Q: What is the target?

A: It is a PTS EIIB type-4 domain-containing protein, a family belonging to bacterial sugar phosphotransferase systems.

Q: Here is the target sequence: MSVKMVRIDDRLIHGQIVAAWAKSLSIKRIWIVDDVVSKDVFITNVMKMVAPPDTELVITGTDQILKLVKEYDESDKNTLILVKYPMVAKQLFDAGLQHRELNVGGMGANAERKKLFKNISASEEEKKTLKEMQESGVKVYFQVTPNDRQTMYEEGKTC

And here is the starting design, a 90-residue minibinder: SRPITNEEARELRAEYRRIMEQARNGELIPNPTEEQRRQLRRFYRDRLDYSAFFLEQAYEFAYELRELGMSDEDAFEHLKEFVREAEALL

A model of the two together, with the target as the first chain:
């Protein structure tokens, strides 16, 4: 399988943690799925300018999920998928993504979110979405950096 | 409020450059211990890790220019210079 990770990260590609994952997994393609970011020409040009060499950067809205999940599952190019929200991750898995694991990495606090694990927060609706993915057979886990231990998501538990 | 001038943008870019130089030299923590300095230098010594920090600074700089009212075209020209200067630190 060419998809090596699906990660939720508020910072998407611009963070030292994502770069560490890309190195650890020998990533050759980063696919960012976000309806707002994909329409911002300035930010997408910035991302393309500063992306690591030898890494294909693909930035799309959710309208490309069905097409690209099929294409990338059949590819031999190691792919990291980045999203900001659990609902976007759910759409990827509902589209039949063969990689059935979700790394919950960066979900910062806001007015509707409560702490889940360390500095990761989620709203009640986001927790419901994580649970729905888990019930459909997706391994939902916390691991901020490649050197951290995995911690499985357990509903109602905070660490 | 008026858009940031090109001179002000150059001054802002210089501030971001100082931050990147401090990180490369292990100087981001006020009064760091020798162990903390060694750990920071090791963390940034890998070209990939420093490139990731550089990417973060490039995003912050670009967003700040936009928030300060600079046009996308002018902000992108400053970002090109930022990238050139930052690459000299890699």
């Amino acid at each position: 399988m060419s998809v090596k990770m699906v990660r939720i990260d508020d910072r998407l590609i611009h963070g030292q943690i994502v770069a560490a994952w890309a190195k650890s997994l020998s990533i050759k393609r980063i696919w960012i799925v976000d309806d707002v970011v994909s329409k911002d020409v300035f930010i997408t040009n910035v991302m393309k300018m500063v992306a690591p060499p030898d890494t294909e950067l693909v930035i799309t809205g959710t309208d490309q999920i069905l097409k690209l999940v099929k294409e990338y599952d059949e590819s031999d190019k190691n792919t990291l998928i980045l999203v900001k929200y659990p609902m976007v991750a759910k759409q990827l898995f509902d589209a039949g993504l063969q990689h059935r694991e979700l790394n919950v990495g960066g979900m910062g606090a806001n007015a509707e979110r409560k702490k889940l694990f360390k500095n990761i927060s989620a709203s009640e609706e986001e927790k419901k979405t994580l649970k729905e993915m888990q019930e459909s057979g997706v391994k939902v886990y916390f691991q901020v950096t490649p050197n951290d231990r995995q911690t499985m998501y357990e509903e109602g538990k905070t660490c | 409020s008026r858009p940031i001038t090109n001179e002000e943008a150059r001054e802002l870019r210089a501030e971001y450059r100082r931050i990147m130089e401090q990180a490369r030299n292990g100087e981001l923590i006020p009064n760091p211990t020798e162990e903390q300095r060694r750990q920071l230098r090791r963390f940034y010594r890998d070209r990939l890790d420093y490139s990731a920090f550089f990417l973060e600074q490039a995003y912050e700089f670009a967003y700040e220019l936009r928030e300060l009212g600079m046009s996308d075209e002018d902000a992108f020209e400053h970002l090109k210079e930022f990238v050139r200067e930052a690459e000299a630190l890699l």

What is the site like?

A: The target offers a hydrophobic helical stretch with F42, I43, V46, M47, M49 and V50, flanked by loop residues D40, P52 and P53. A more polar part includes R11, H14, G15, Q16 and K23. All structures and binding outcomes here are computed, not measured. The starting design, our first baseline, has no reliable bound pose.

Q: How does R66I, in the binder's helix 3, fare?

A: Without a pose, R66 has no assignable partners. The candidate underperforms in silico. It also lacks a dependable placement, so contacts cannot explain the loss.

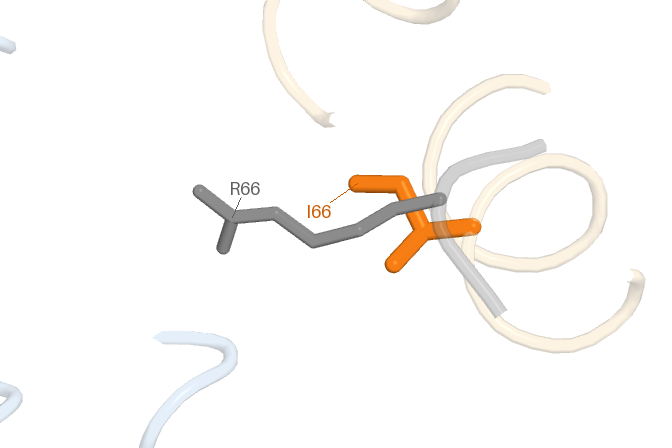
R66I is shown with the old side chain gray and the new one orange; target residues, otherwise blue, are too distant to appear. In every panel, a dashed line is a polar contact in that particular model; the text counts only contacts that most of the models share.

Q: What about R66W+K80L?

A: Neither R66 nor K80, in helix 4, has defined contacts. The pair is predicted to impair binding. The pose stays unresolved, and the cause with it.

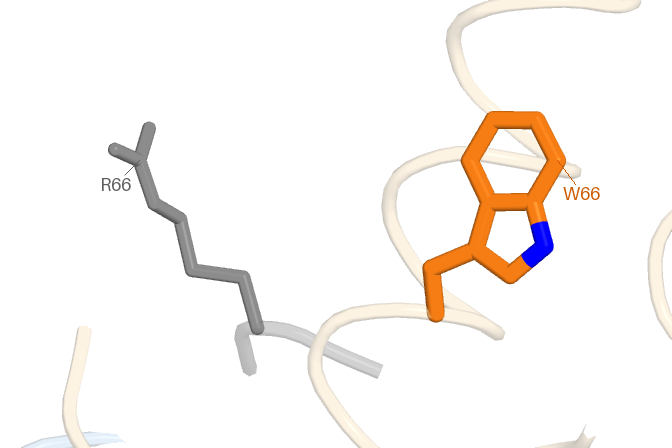
R66W is shown with no target residue near enough to draw.

Q: And E56N+A62F, both in helix 3?

A: What E56 and A62 touch is likewise uncertain. This candidate underperforms the start in silico, with no trustworthy pose to suggest why.

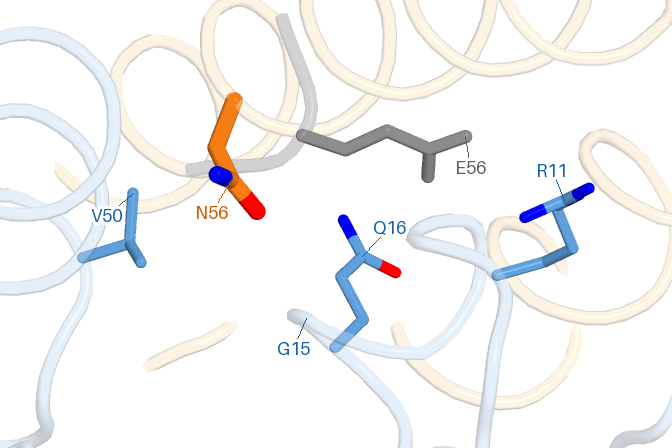
E56N appears with target R11, G15, Q16 and V50.

Q: What does L55Q do?

A: L55, in helix 3, has no established partner. The mutation is predicted to improve binding, and this candidate becomes the baseline. A pose emerges in which Q55 rests against target V50 and hydrogen-bonds to its backbone. That directional bond may help settle this version of the binder.

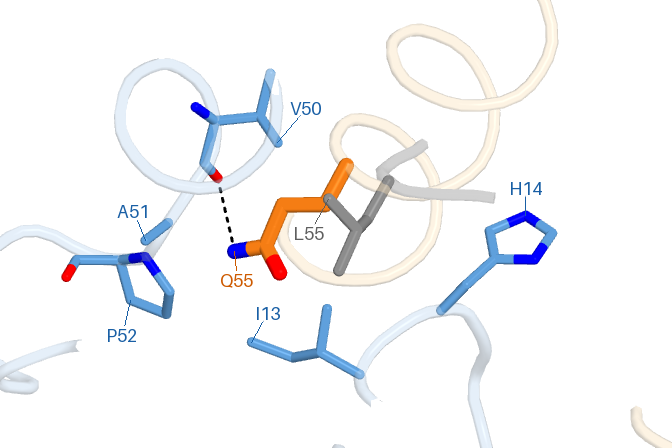
L55Q is drawn among target I13, H14, V50, A51 and P52.

Q: With Q55 in place, what happens with R66F?

A: In the baseline, R66 forms a salt bridge with target D40 and lies against target F42. The candidate underperforms badly in silico and loses its defined pose. Phenylalanine offers a packing surface but no charge, so the missing salt bridge is a likely cause.

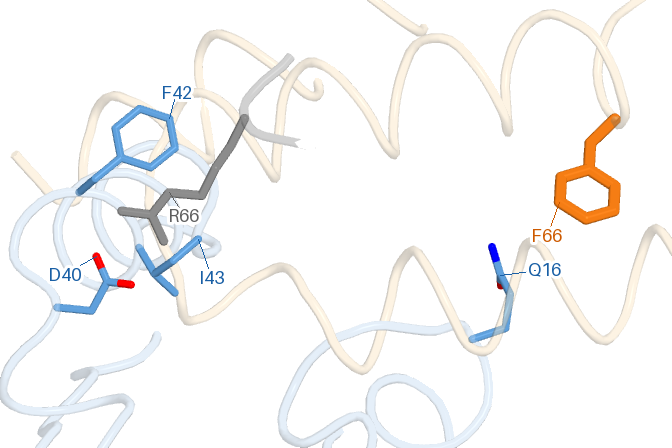
R66F is overlaid on the baseline pose with target Q16, D40, F42 and I43.

Q: How about L79V, in helix 4?

A: L79 contacts target V46 and M49. Valine outperforms it in silico and is carried forward. V79 keeps both partners, while binder Y63 gains contact with target I43, and binder F76 with target V46. The smaller side chain probably lets neighbouring residues approach the target helix.

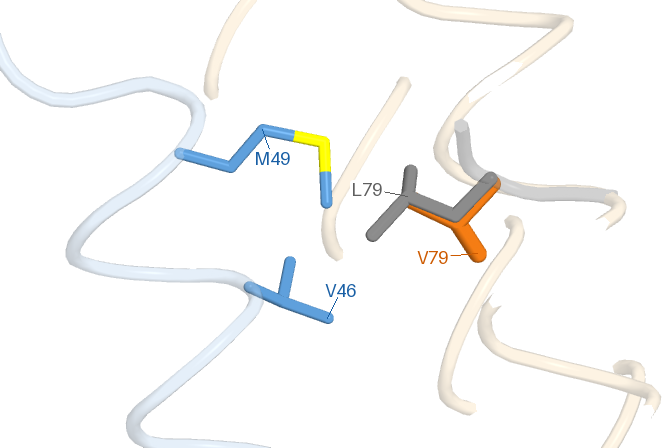
L79V is shown beside target V46 and M49.

Q: Does Q39K make a difference?

A: Q39, in helix 2, makes no lasting contact with the target. Predicted binding is essentially unchanged, and the baseline stays. K39 finds no regular partner either, which suggests the position lies outside the interface.

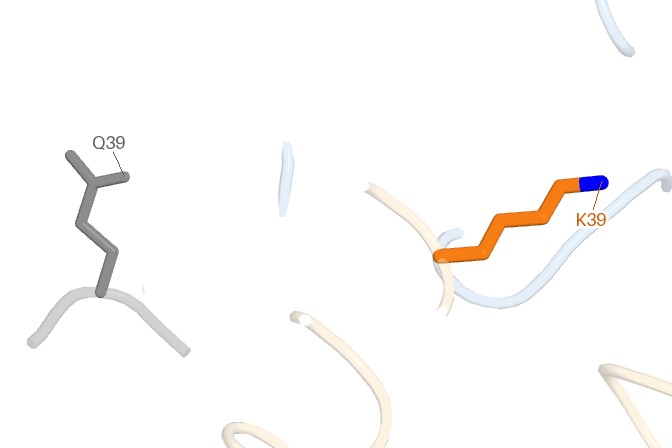
Q39K appears with no target residue within drawing range.

Q: What about V83I?

A: V83, in helix 4, sits against target M49. The mutation is predicted to impair binding. I83 touches both target M49 and V50, so the contacts alone do not explain the drop, though the extra bulk may fit less comfortably.

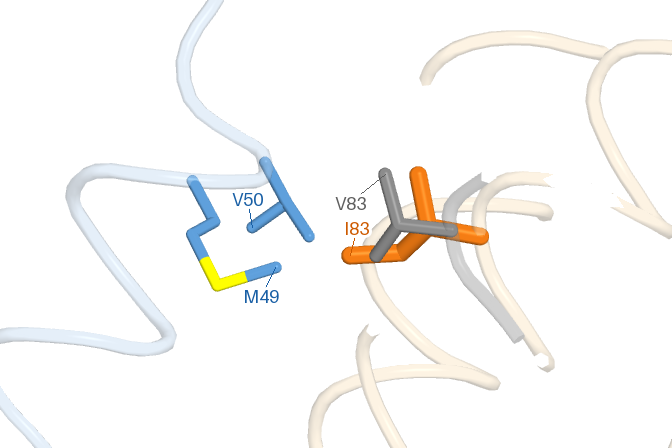
V83I is drawn with target M49 and V50.

Q: And A62L+V79F?

A: A62 meets target F42 and V46, while V79 meets target V46 and M49. In silico, this candidate underperforms by a wide margin. It cannot be placed reliably. Larger side chains plausibly crowd the target helix, but either mutation could be responsible.

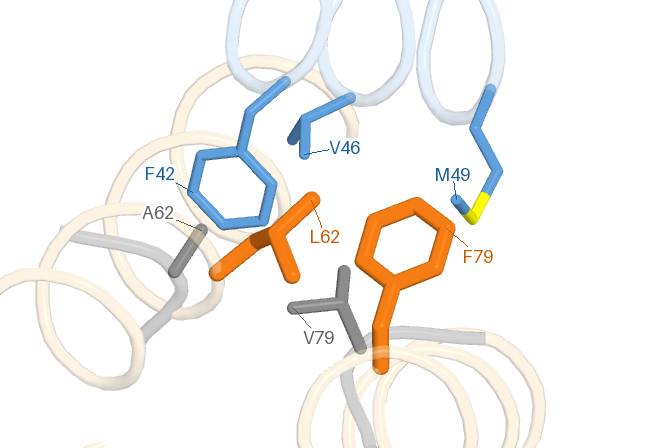
A62L+V79F is overlaid on the baseline pose with target F42, V46 and M49.

Q: What comes of F54L+Y59V, in helix 3?

A: F54 contacts target V50, and Y59 lies against target H14, V46 and M47. The pair is predicted to improve binding greatly and joins the baseline. L54 has no persistent contact, and V59 only grazes target V46 and M47. However, binder F43 now reaches target Q16, and binder V83 reaches target V50. Removing aromatic bulk may let the whole face seat better, although neither mutation can be credited alone.

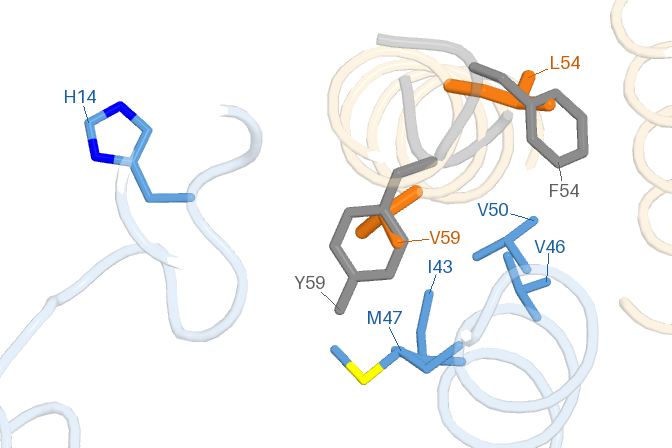
F54L+Y59V appears with target H14, I43, V46, M47 and V50.

Q: How does L48F compare?

A: L48, in helix 3, touches target Q16. The candidate is about level with the baseline in silico and is not kept. F48 touches the same residue, so the ring apparently adds little.

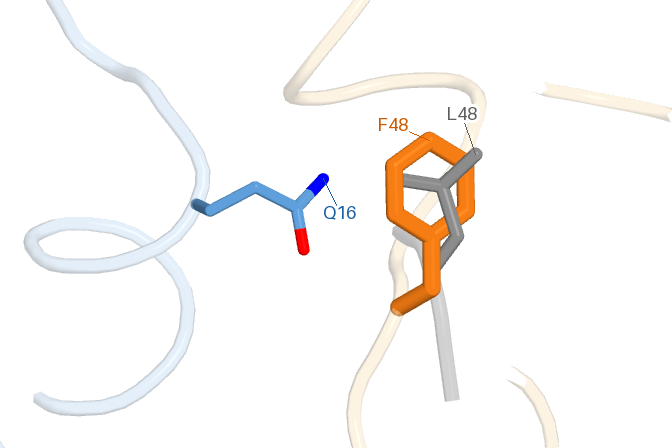
L48F is shown next to target Q16.

Q: And its neighbour, D49E?

A: D49 has a backbone hydrogen bond with target Q16. Predicted binding hardly moves, so D49 stays. E49 brushes target K23, and binder E56 and V59 gain contact with target H14, while binder L48 leaves target Q16. These gains and losses may cancel.

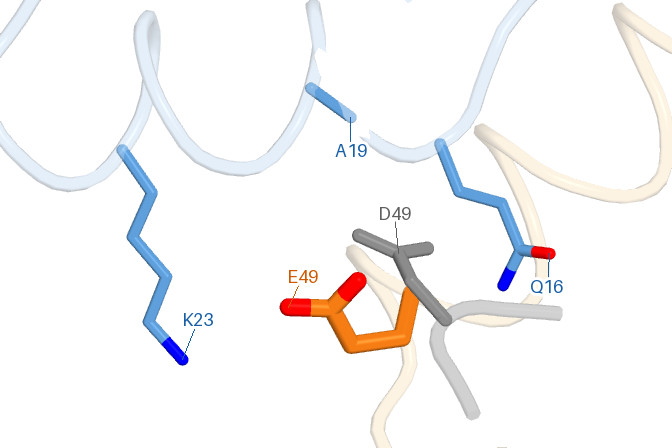
D49E is drawn with target Q16, A19 and K23.

Q: What does R66E+V79E do?

A: R66 pairs with target D40 and leans on target F42, while V79 touches target V46. The mutations are predicted to impair binding severely, leaving no credible pose. E66 would probably repel target D40, and E79 would put a charge against a hydrophobic surface, but their effects cannot be separated.

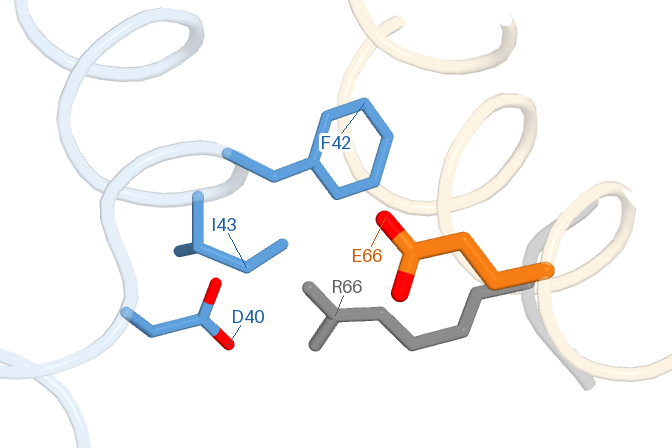
R66E is overlaid on the baseline pose with target D40, F42 and I43.

Q: What about Y63F, in helix 3?

A: Y63 rests on target I43. Phenylalanine underperforms tyrosine in silico. F63 keeps that contact, while binder F43 loses target Q16. The hydroxyl seems to matter, though the local contacts do not show why.

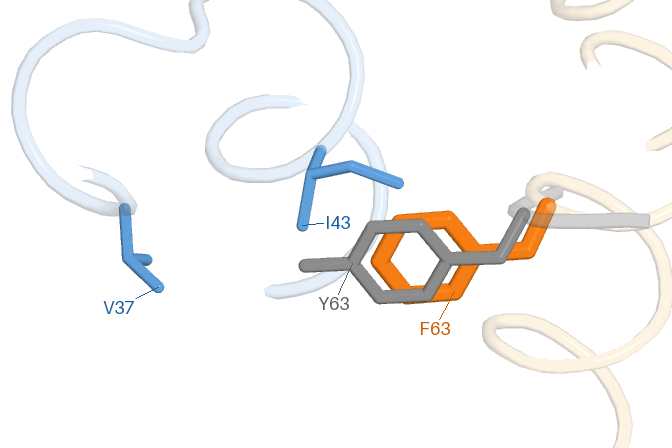
Y63F appears with target V37 and I43.

Q: And Y63L+V83L?

A: Y63 contacts target I43, and V83 contacts target M49 and V50. The candidate underperforms heavily in silico. Both leucines keep those partners, but binder L48 loses target Q16, binder V79 loses target V46, and binder D72 moves away from the similarly charged target D40. The altered shapes may disturb how the helices seat, with neither mutation isolated as the cause.

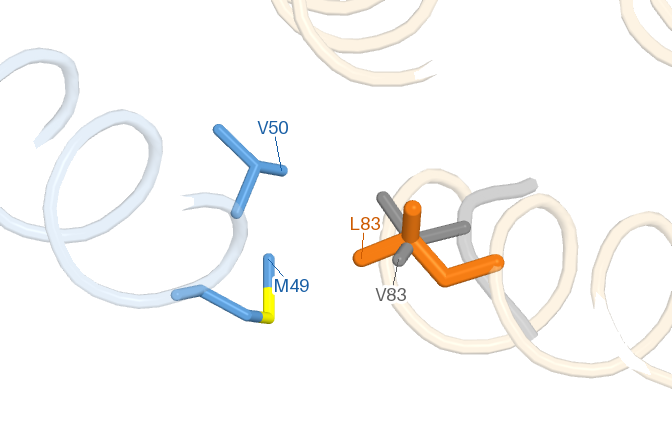
V83L is shown with target M49 and V50.

Q: How does Q55I+R66M fare?

A: Q55 touches target V50 and bonds to its backbone, and R66 engages target D40 and F42. This pair is predicted to impair binding sharply. No dependable pose remains. Neither new side chain can make the old polar interaction, and given R66F, losing arginine might be enough.

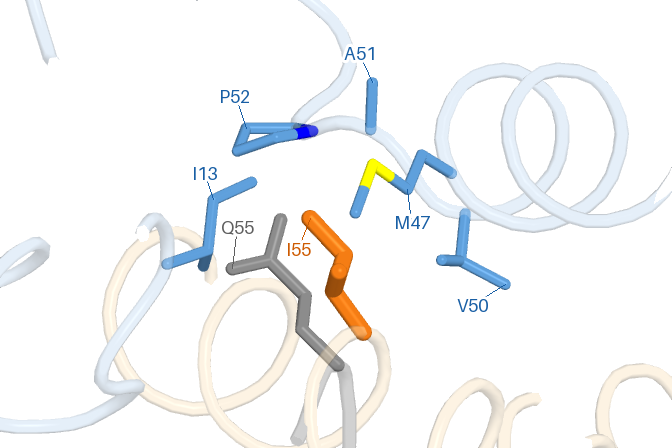
Q55I is drawn among target I13, M47, V50, A51 and P52.

Q: What about Q55Y+R66W?

A: The same contacts with target V50, D40 and F42 are involved. In silico, the aromatic pair greatly underperforms the baseline, and its placement is uncertain. The lost salt bridge is again a plausible cause, perhaps compounded by bulk.

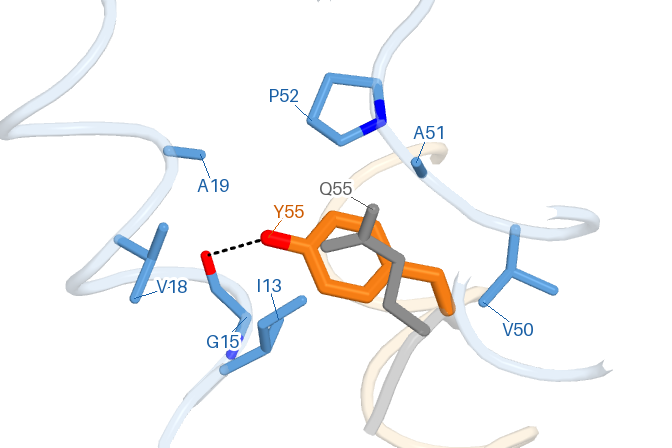
Q55Y appears with target I13, G15, V18, A19, V50 and P52.

Q: And F43I+Q55L?

A: F43, in helix 2, lies against target Q16, and Q55 has its packing and hydrogen bond at target V50. The candidate outperforms the baseline in silico and replaces it. The pose shifts: I43 only skims target Q16, while L55 nestles among target I13, M47 and V50. Binder D46 gains a salt bridge with target K23, and binder R47 meets target P53. Binder L48 trades target Q16 for K23, and binder A62 loses target V46.

Hydrophobic packing and the new salt bridge may outweigh the lost hydrogen bond. Leucine fares worse than glutamine in the starting sequence, so its value may depend on its surroundings, but its effect here cannot be separated from that of F43I.

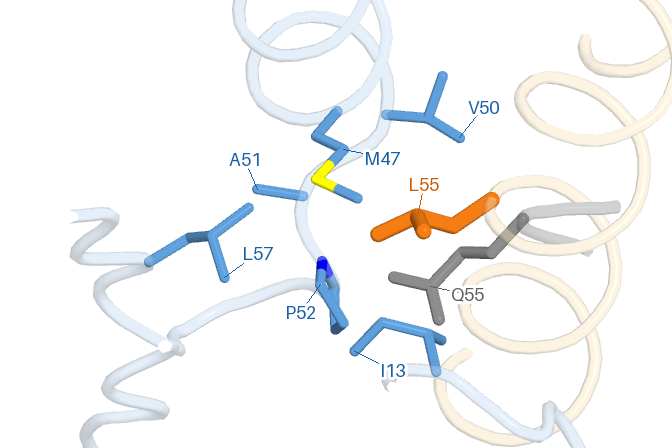
Q55L is shown with target I13, M47, V50, A51, P52 and L57.

Q: Which design is best overall?

A: That candidate, which is predicted to improve binding greatly over the start. It carries F43I+F54L+Y59V+L79V, with position 55 back at leucine, and its interface is modelled with confidence.

Its sequence is: SRPITNEEARELRAEYRRIMEQARNGELIPNPTEEQRRQLRRIYRDRLDYSAFLLEQAVEFAYELRELGMSDEDAFEHVKEFVREAEALL

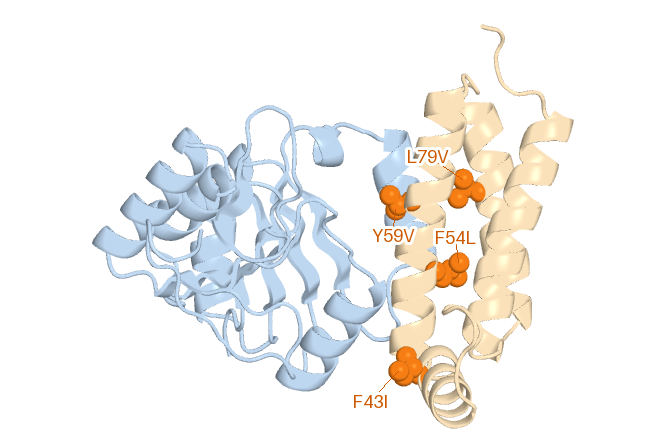
The whole final complex shows the target in pale blue and the binder in pale orange, with side chains that differ from the start as orange spheres.

Q: So what does this target want from a binder?

A: The predictions favor a closely fitting hydrophobic face on binder helices 3 and 4. Binder L55 and V59 cover target M47, binder A62 and A75 meet target F42, and binder Y63 rests on target I43. Binder F76, V79, K80 and V83 line the patch formed by target V46, M49 and V50.

Around that core, the model places complementary charges. Binder R66 with target D40 has the best support, since every candidate replacing that arginine underperforms in silico. Binder E56 pairs with target R11, and binder D46 and D49 with target K23, though no candidate isolates those bridges.

On the binder, the predictions prefer valine at 79 and 83, tyrosine at 63, and the smaller L54 and V59 as a pair. Position 55 can use glutamine for a hydrogen bond or, in the shifted pose with I43, leucine for packing. The predictions argue against losing the positive charge at 66, adding bulk at 79 or 83 and, on evidence from paired mutations only, enlarging 62 or placing a charge at 79.